Substitutions in an antibody Fv directed at an AraC effector-binding domain

A loop glutamate, contacted by both antibody chains and followed directly by an isoleucine, marked the site on the target, an AraC effector-binding domain-containing protein from Bacilli. All structures and binding outcomes described here were computed, and none was measured experimentally.

Target sequence: MKLYEIDSVRTNNFSKDVGEKIGQLWSQVMSQVQNDDTVIYGIYHDYENDYHGDYTLTIASEQKTVKRLLDIPSQKYELFPVDTTSEIGVIEAWQKVWSLEEESKIERTYQYDFEKYDLDGTVTLYIGIQ

Starting Fv: VH: EVQLVQSGAEVKKPGSSVKVSCKASGGSGRDDVISWVRQAPGQGLEWMGVISPIYGFTNYAQKFQGRVTITADESTSTAYMELSSLRSEDTAVYYCARSGTISLVLDSWGQGTLVTVSS VL: NFMLTQPHSVSESPGKTVTISCTRSSGNIGYRYVQWYQQRPGSAPTTVIYENNKRPSGVPDRFSGSIDSSSNSASLTISGLKTEDEADYYCQSYDAYLRHRVFGGGTKLTVL

Predicted structure:
Amino acid sequence: MKLYEIDSVRTNNFSKDVGEKIGQLWSQVMSQVQNDDTVIYGIYHDYENDYHGDYTLTIASEQKTVKRLLDIPSQKYELFPVDTTSEIGVIEAWQKVWSLEEESKIERTYQYDFEKYDLDGTVTLYIGIQ
Amino acid sequence: EVQLVQSGAEVKKPGSSVKVSCKASGGSGRDDVISWVRQAPGQGLEWMGVISPIYGFTNYAQKFQGRVTITADESTSTAYMELSSLRSEDTAVYYCARSGTISLVLDSWGQGTLVTVSS
Amino acid sequence: NFMLTQPHSVSESPGKTVTISCTRSSGNIGYRYVQWYQQRPGSAPTTVIYENNKRPSGVPDRFSGSIDSSSNSASLTISGLKTEDEADYYCQSYDAYLRHRVFGGGTKLTVL
């Protein structure tokens, strides 16, 4: 899958500034994207280990940008719907993923995971699985 | 039915901090999703941020990022909002508002806390 | 980033119907739920409409909400106006990217 990078940040879920870094990243991206006529991806990759370690969050689109092409290899995904009527819907979806992982009900690859922000207003979490 | 009681009005100097409390009764503090909303005199409502204690989640409006901290103490069913580096334009009534985890409607609001920032 | 634009004020006589608009500046209004809040002077807001067109328990059925995708707007309609309906009204929706609630600027309703 070929996507065009807009911006990225390196962080982890347990740093005191993770919310600030992710919020600033999205704010910067949305200042560059002036309308909602493109599919946007929040891509989690380059994991140091698992969800406890450092990772890179890259925001990318299907529309060509001046930044680099990101080529995401094919893999299996488990799909998790996100409640877009809630400021907590994204974290609810991730908590479900982590709960299933801790219960050994999914086996994550930790290659690429992403949130897909589709043209119809839906948001879906794609979790790479073995 | 959840009721939210906030701490009393405060007068602060520029550059200082304020910490407003919001105590919930009639529900579990851990299950509640608490938003903080402010209203400057004669102005509209402005969303500041949210805490969900059950998910260990906070998020802040970009305007307040770096100056606001929202916390919760589940043993007392109390949420807190702390705003630092206060300026005169931070003079406002500060509300907490609660939703459940199902509908996410802001169905209970605190009475509001007036924070006045003056030299 | 988007804004919700409301008229600054509206007025109408008791027994009549008023409609308050809420126009979204970017993104499709139909993709995210809209809530409506009533705020009387000196009081905290209360919810009068949630999920576009649903009423909380205790809110009279003369309050209704709707979405118009062609104008990218939501509307609050109050029929059979009563003097007690005189208040400020705010619409609110969601920014899915920033995970924020966004409020409209508010509309002062006067019942003459």

Numbering is sequential along each chain and follows no antibody scheme. Antibody residues are labelled heavy or light; all others, including that glutamate, E87, belong to the target. Each step was made on the parent, the best design up to that point.

1. Heavy T101->K / light R32->T / light R99->N were combined. Heavy T101 had no stable contact, light R32 touched T84 and G121, and light R99 lay against E87 and V90, forming a salt bridge with E115 and a hydrogen bond to Y117. The set was predicted to be severely damaging. No reliable complex emerged; losing the E115 charge pair is a plausible cause, though it was not isolated.

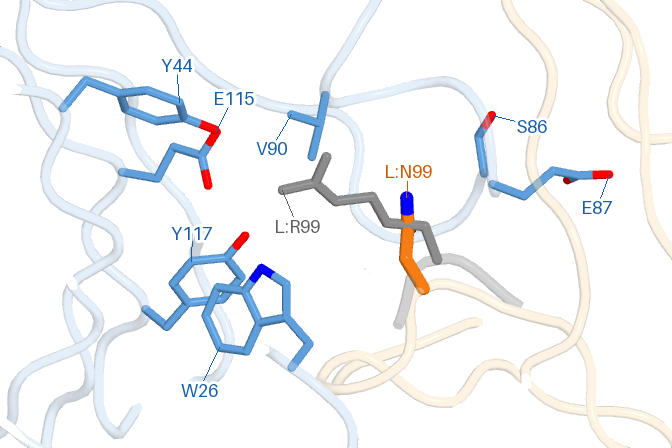
Light R99->N overlaid on the parent's pose, with the old side chain gray, the new one orange and target residues, including E87, V90, E115 and Y117, blue. In every panel, a dashed line is a polar contact in that particular model; the text counts only contacts that most of the models share.

2. Heavy V33->L lengthened a CDR-H1 side chain that rested on I88. This variant was far inferior by the score. It could not be placed with confidence, suggesting that the space beside I88 suits compact, beta-branched valine better than leucine.

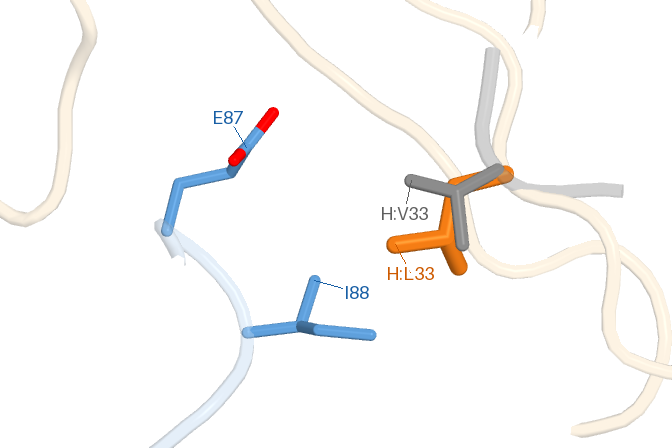
Heavy V33->L beside E87 and I88, overlaid on the parent's pose.

3. In light Y31->N / light Y97->F / light R99->D, the first tyrosine had touched D120 and G121, the second W26, M30, I40 and Y117, and the arginine had paired with E115. The substitutions were predicted to diminish binding sharply. The binding mode became uncertain. Aspartate might be repelled by E115 and E87, although either tyrosine replacement could also have contributed.

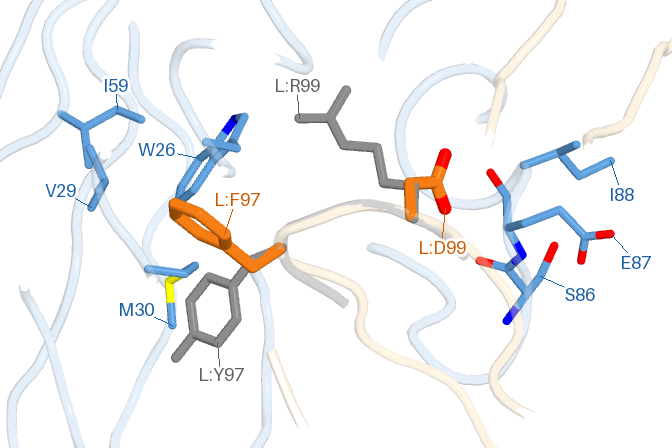
Light Y97->F / light R99->D overlaid on the parent's pose, with W26, M30, E87 and I88.

4. Heavy V33->D put an acid in place of the valine touching I88. The result was computed to be highly unfavorable, with no dependable pose. Since hydrophobic leucine had also fared badly, this position probably discriminates by shape as well as polarity.

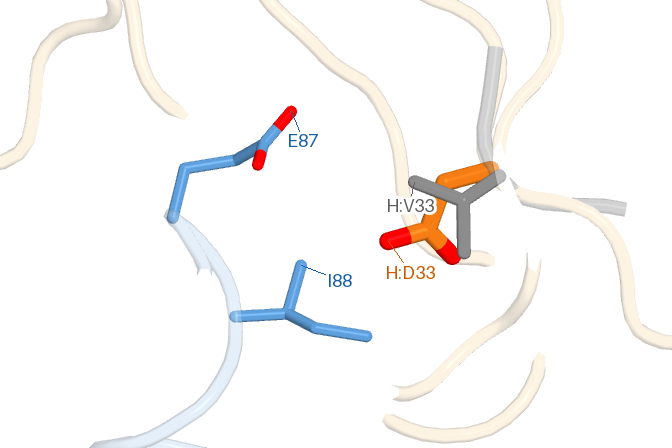
Heavy V33->D near E87 and I88, superimposed on the parent's pose.

5. Light N28->H / light Y94->F / light L98->D came next. Light N28 had no lasting contact, light Y94 touched T85 and S86 and hydrogen-bonded to the T85 backbone, and light L98 leaned on W26 and S27. Together they were predicted to be very harmful. No trustworthy interface remained to inspect, but burying a carboxylate against W26 could be costly.

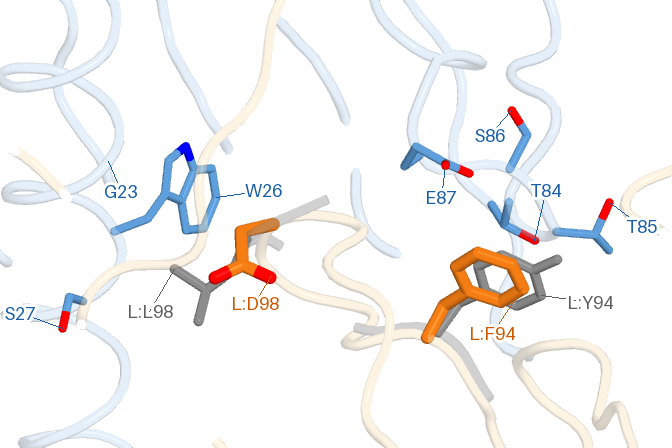
Light Y94->F / light L98->D overlaid on the parent's pose, with W26, S27, T85 and S86.

6. Light A96->I enlarged a CDR-L3 residue that only grazed Y117. It was predicted to boost binding greatly, and the variant replaced the starting Fv as parent. Isoleucine packed against T84, Y117 and V123, apparently filling a largely nonpolar space that alanine had left open.

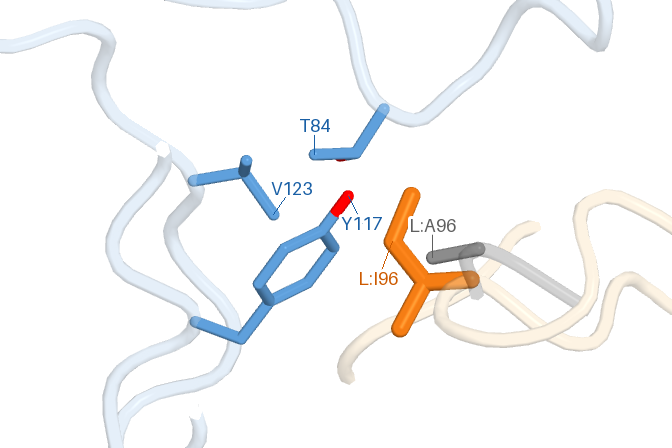
Light A96->I among T84, Y117 and V123.

7. Heavy F57->I / light Y33->L / light Y97->W replaced aromatic residues that contacted, respectively, I88 and I91; T85; and W26, M30, D36, I40 and Y117. By the score, the variant was far inferior to its parent. Its placement was unresolved. Tryptophan may have crowded the patch around W26, or the aliphatic residues may have covered less surface than the rings.

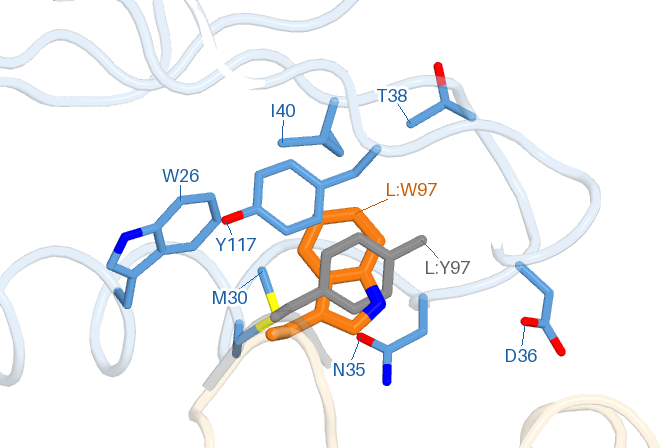
Light Y97->W with W26, M30, D36, I40 and Y117.

8. Heavy S99->E / heavy L104->Y / light I96->Y altered both CDR3 loops. Heavy S99 had hydrogen-bonded to E87, heavy L104 had touched T85, S86 and E87, and light I96 had met T84, Y117 and V123. The combination was computed to be strongly unfavorable. It gave no credible pose, and repulsion from E87 could not be distinguished from crowding by either tyrosine.

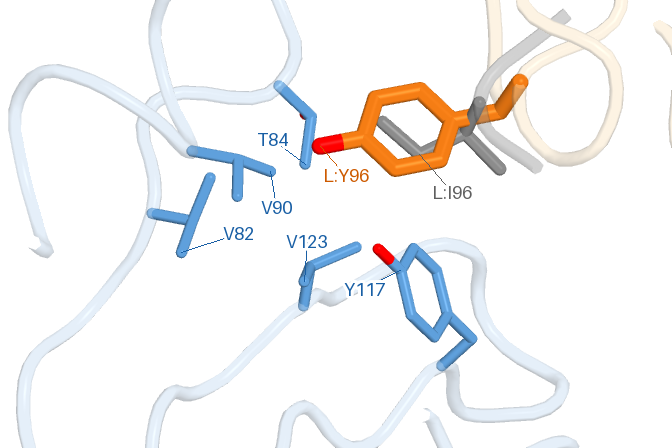
Light I96->Y with V82, T84, V90, Y117 and V123.

9. Light Y94->F, now alone, removed the hydroxyl from a ring that in this parent lay against E87 and no longer hydrogen-bonded to T85. It was predicted to be advantageous and was carried forward. Phenylalanine kept the E87 contact, while heavy S52 gained contact with I88 and light I96 lost T84. Removing an unpaired hydroxyl may have eased burial of the ring. The loss in step 5 thus probably reflected the accompanying substitutions or the different parent.

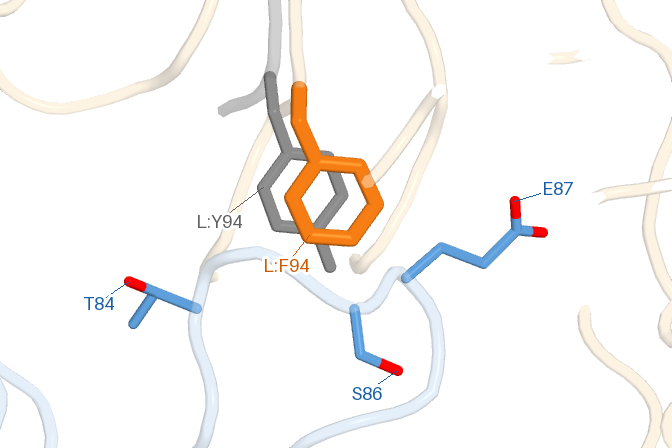
Light Y94->F beside T84, S86 and E87.

10. Heavy V33->S / heavy Y55->T / heavy S99->K changed a valine touching E87 and I88, a tyrosine spanning I88, E92 and Q95, and a serine hydrogen-bonded to E87. The set was predicted to be harmful and was dropped. Heavy S33 only brushed E87, heavy T55 retained just Q95, and heavy K99 scarcely reached T85 and S86. Heavy S52 also lost I88. Contacts gained by heavy V50 with E87 and light R32 with T84 apparently could not offset the thinner packing around I88.

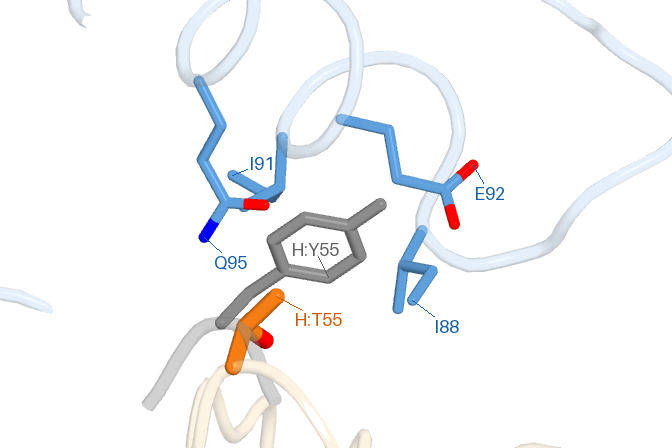
Heavy Y55->T with I88, I91, E92 and Q95.

11. Heavy V50->R / heavy F57->Y / heavy I102->G were introduced together. The valine had hardly reached E87, the phenylalanine had covered I88 and I91, and the isoleucine had lacked a steady partner. The variant was superior by the score and became the parent. Heavy R50 formed a salt bridge with E87, heavy Y57 preserved the ring's contacts, and heavy G102 made a backbone-to-backbone hydrogen bond with E87. Light N1 also gained a hydrogen bond to S27. The new charge pair is an attractive explanation, but no variant tested it alone.

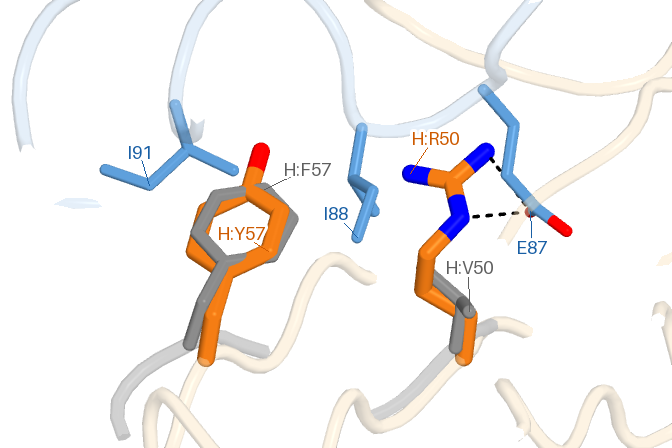
Heavy V50->R / heavy F57->Y with E87, I88 and I91.

12. Heavy G102->H added a side chain where the backbone had bonded to E87. This was predicted to be tolerated, with no clear gain, so the parent was kept. Histidine hydrogen-bonded to D83 instead, and the backbone of heavy S103 bonded to that of T85, perhaps an even exchange.

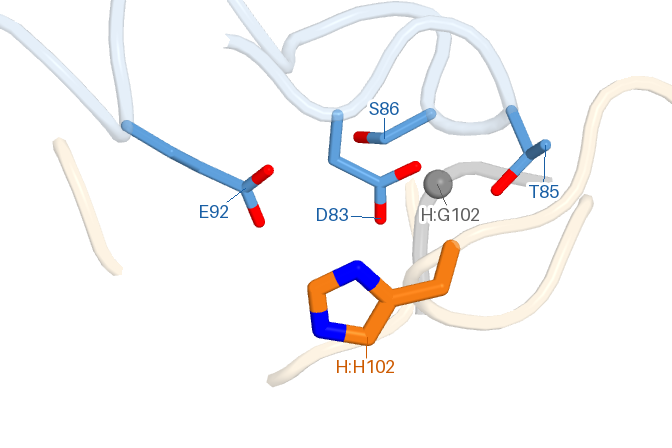
Heavy G102->H with D83, T85, S86 and E92, the parent overlaid on the variant's pose.

13. Heavy Y55->R exchanged the ring lying across I88, E92 and Q95 for a flexible cation. Binding was predicted to diminish steeply, and no convincing complex was obtained. Although arginine might have paired with E92, this surface seems to prefer a broad ring, consistent with the contacts threonine lost in step 10.

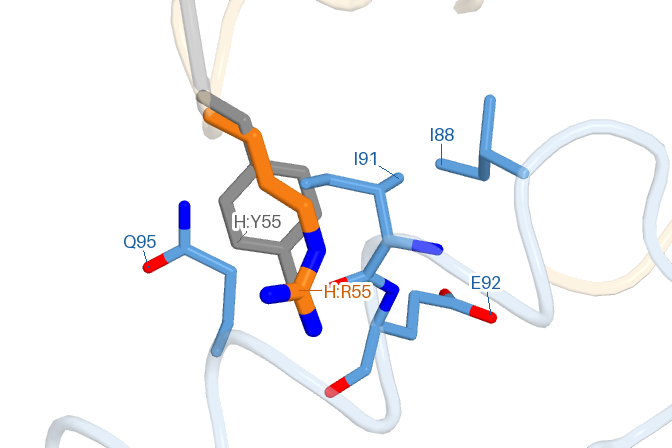
Heavy Y55->R superimposed on the parent's pose, with I88, I91, E92 and Q95.

14. Light Y31->N shortened a residue that touched L119, D120 and G121 and hydrogen-bonded to the L119 backbone. The substitution was predicted to be harmless but no improvement, and it was not retained. Asparagine kept the hydrogen bond and the G121 contact; light R32 gained packing against G121, and light N1 lost its bond to S27. The ring therefore appeared dispensable, which points to the other substitutions as the likelier problem in step 3.

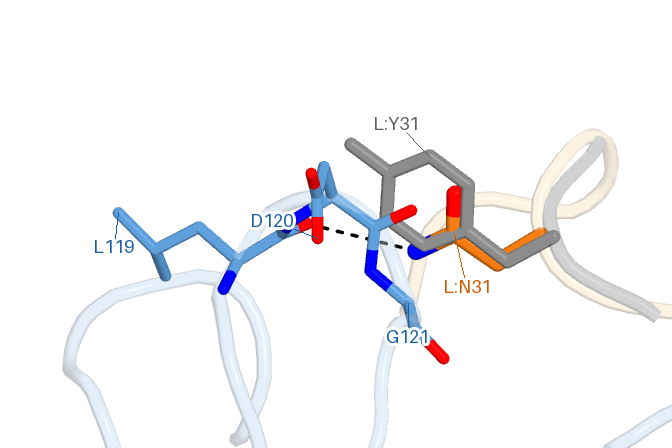
Light Y31->N beside L119, D120 and G121.

15. Heavy G102->K placed lysine at the glycine whose backbone bonded to E87. The change was computed to be about neutral, and the parent stood. Lysine lost that bond and merely skimmed D83, T85 and S86. With glycine, histidine and lysine performing alike, the bond was probably not essential.

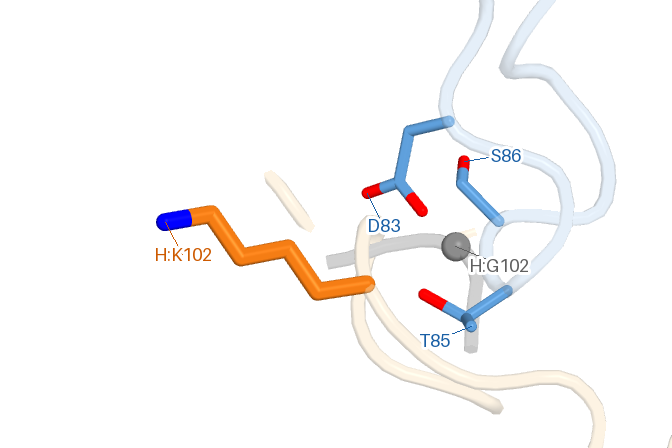
Heavy G102->K with D83, T85 and S86, the parent overlaid on the variant's pose.

The best design overall came from step 11 and carried heavy V50->R / heavy F57->Y / heavy I102->G / light Y94->F / light A96->I. It was far superior to the starting Fv by the score, and its interface was modelled with confidence.

Final Fv: VH: EVQLVQSGAEVKKPGSSVKVSCKASGGSGRDDVISWVRQAPGQGLEWMGRISPIYGYTNYAQKFQGRVTITADESTSTAYMELSSLRSEDTAVYYCARSGTGSLVLDSWGQGTLVTVSS VL: NFMLTQPHSVSESPGKTVTISCTRSSGNIGYRYVQWYQQRPGSAPTTVIYENNKRPSGVPDRFSGSIDSSSNSASLTISGLKTEDEADYYCQSFDIYLRHRVFGGGTKLTVL

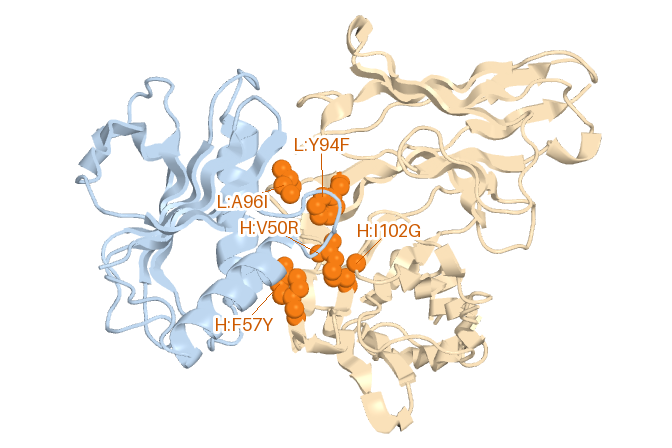
The final complex, with the target pale blue, the Fv pale orange and side chains that differ from the start as orange spheres.

For this target, the predictions favored surrounding E87 with positive charges and hydrogen-bond partners, here heavy R50, light R101 and heavy S99, alongside the nonpolar ring of light F94. Around I88 and the adjoining helix, they favored compact valine at heavy 33 and aromatic rings at heavy 55 and, less certainly, heavy 57. CDR-L3 carried much of the remaining interface. Isoleucine at light 96, against Y117 and V123, gave the largest predicted gain, while light Y97 and light L98 covered W26 and light R99 paired with E115. Support for those last three came only from their contacts and from combined substitutions.

Light 31 and heavy 102 allowed some variation. The predictions argued most directly against leucine or aspartate at heavy 33 and arginine at heavy 55. They also disfavored combinations that removed light R99, put acids near E87, E115 or W26, or introduced bulkier rings at light 96 or light 97.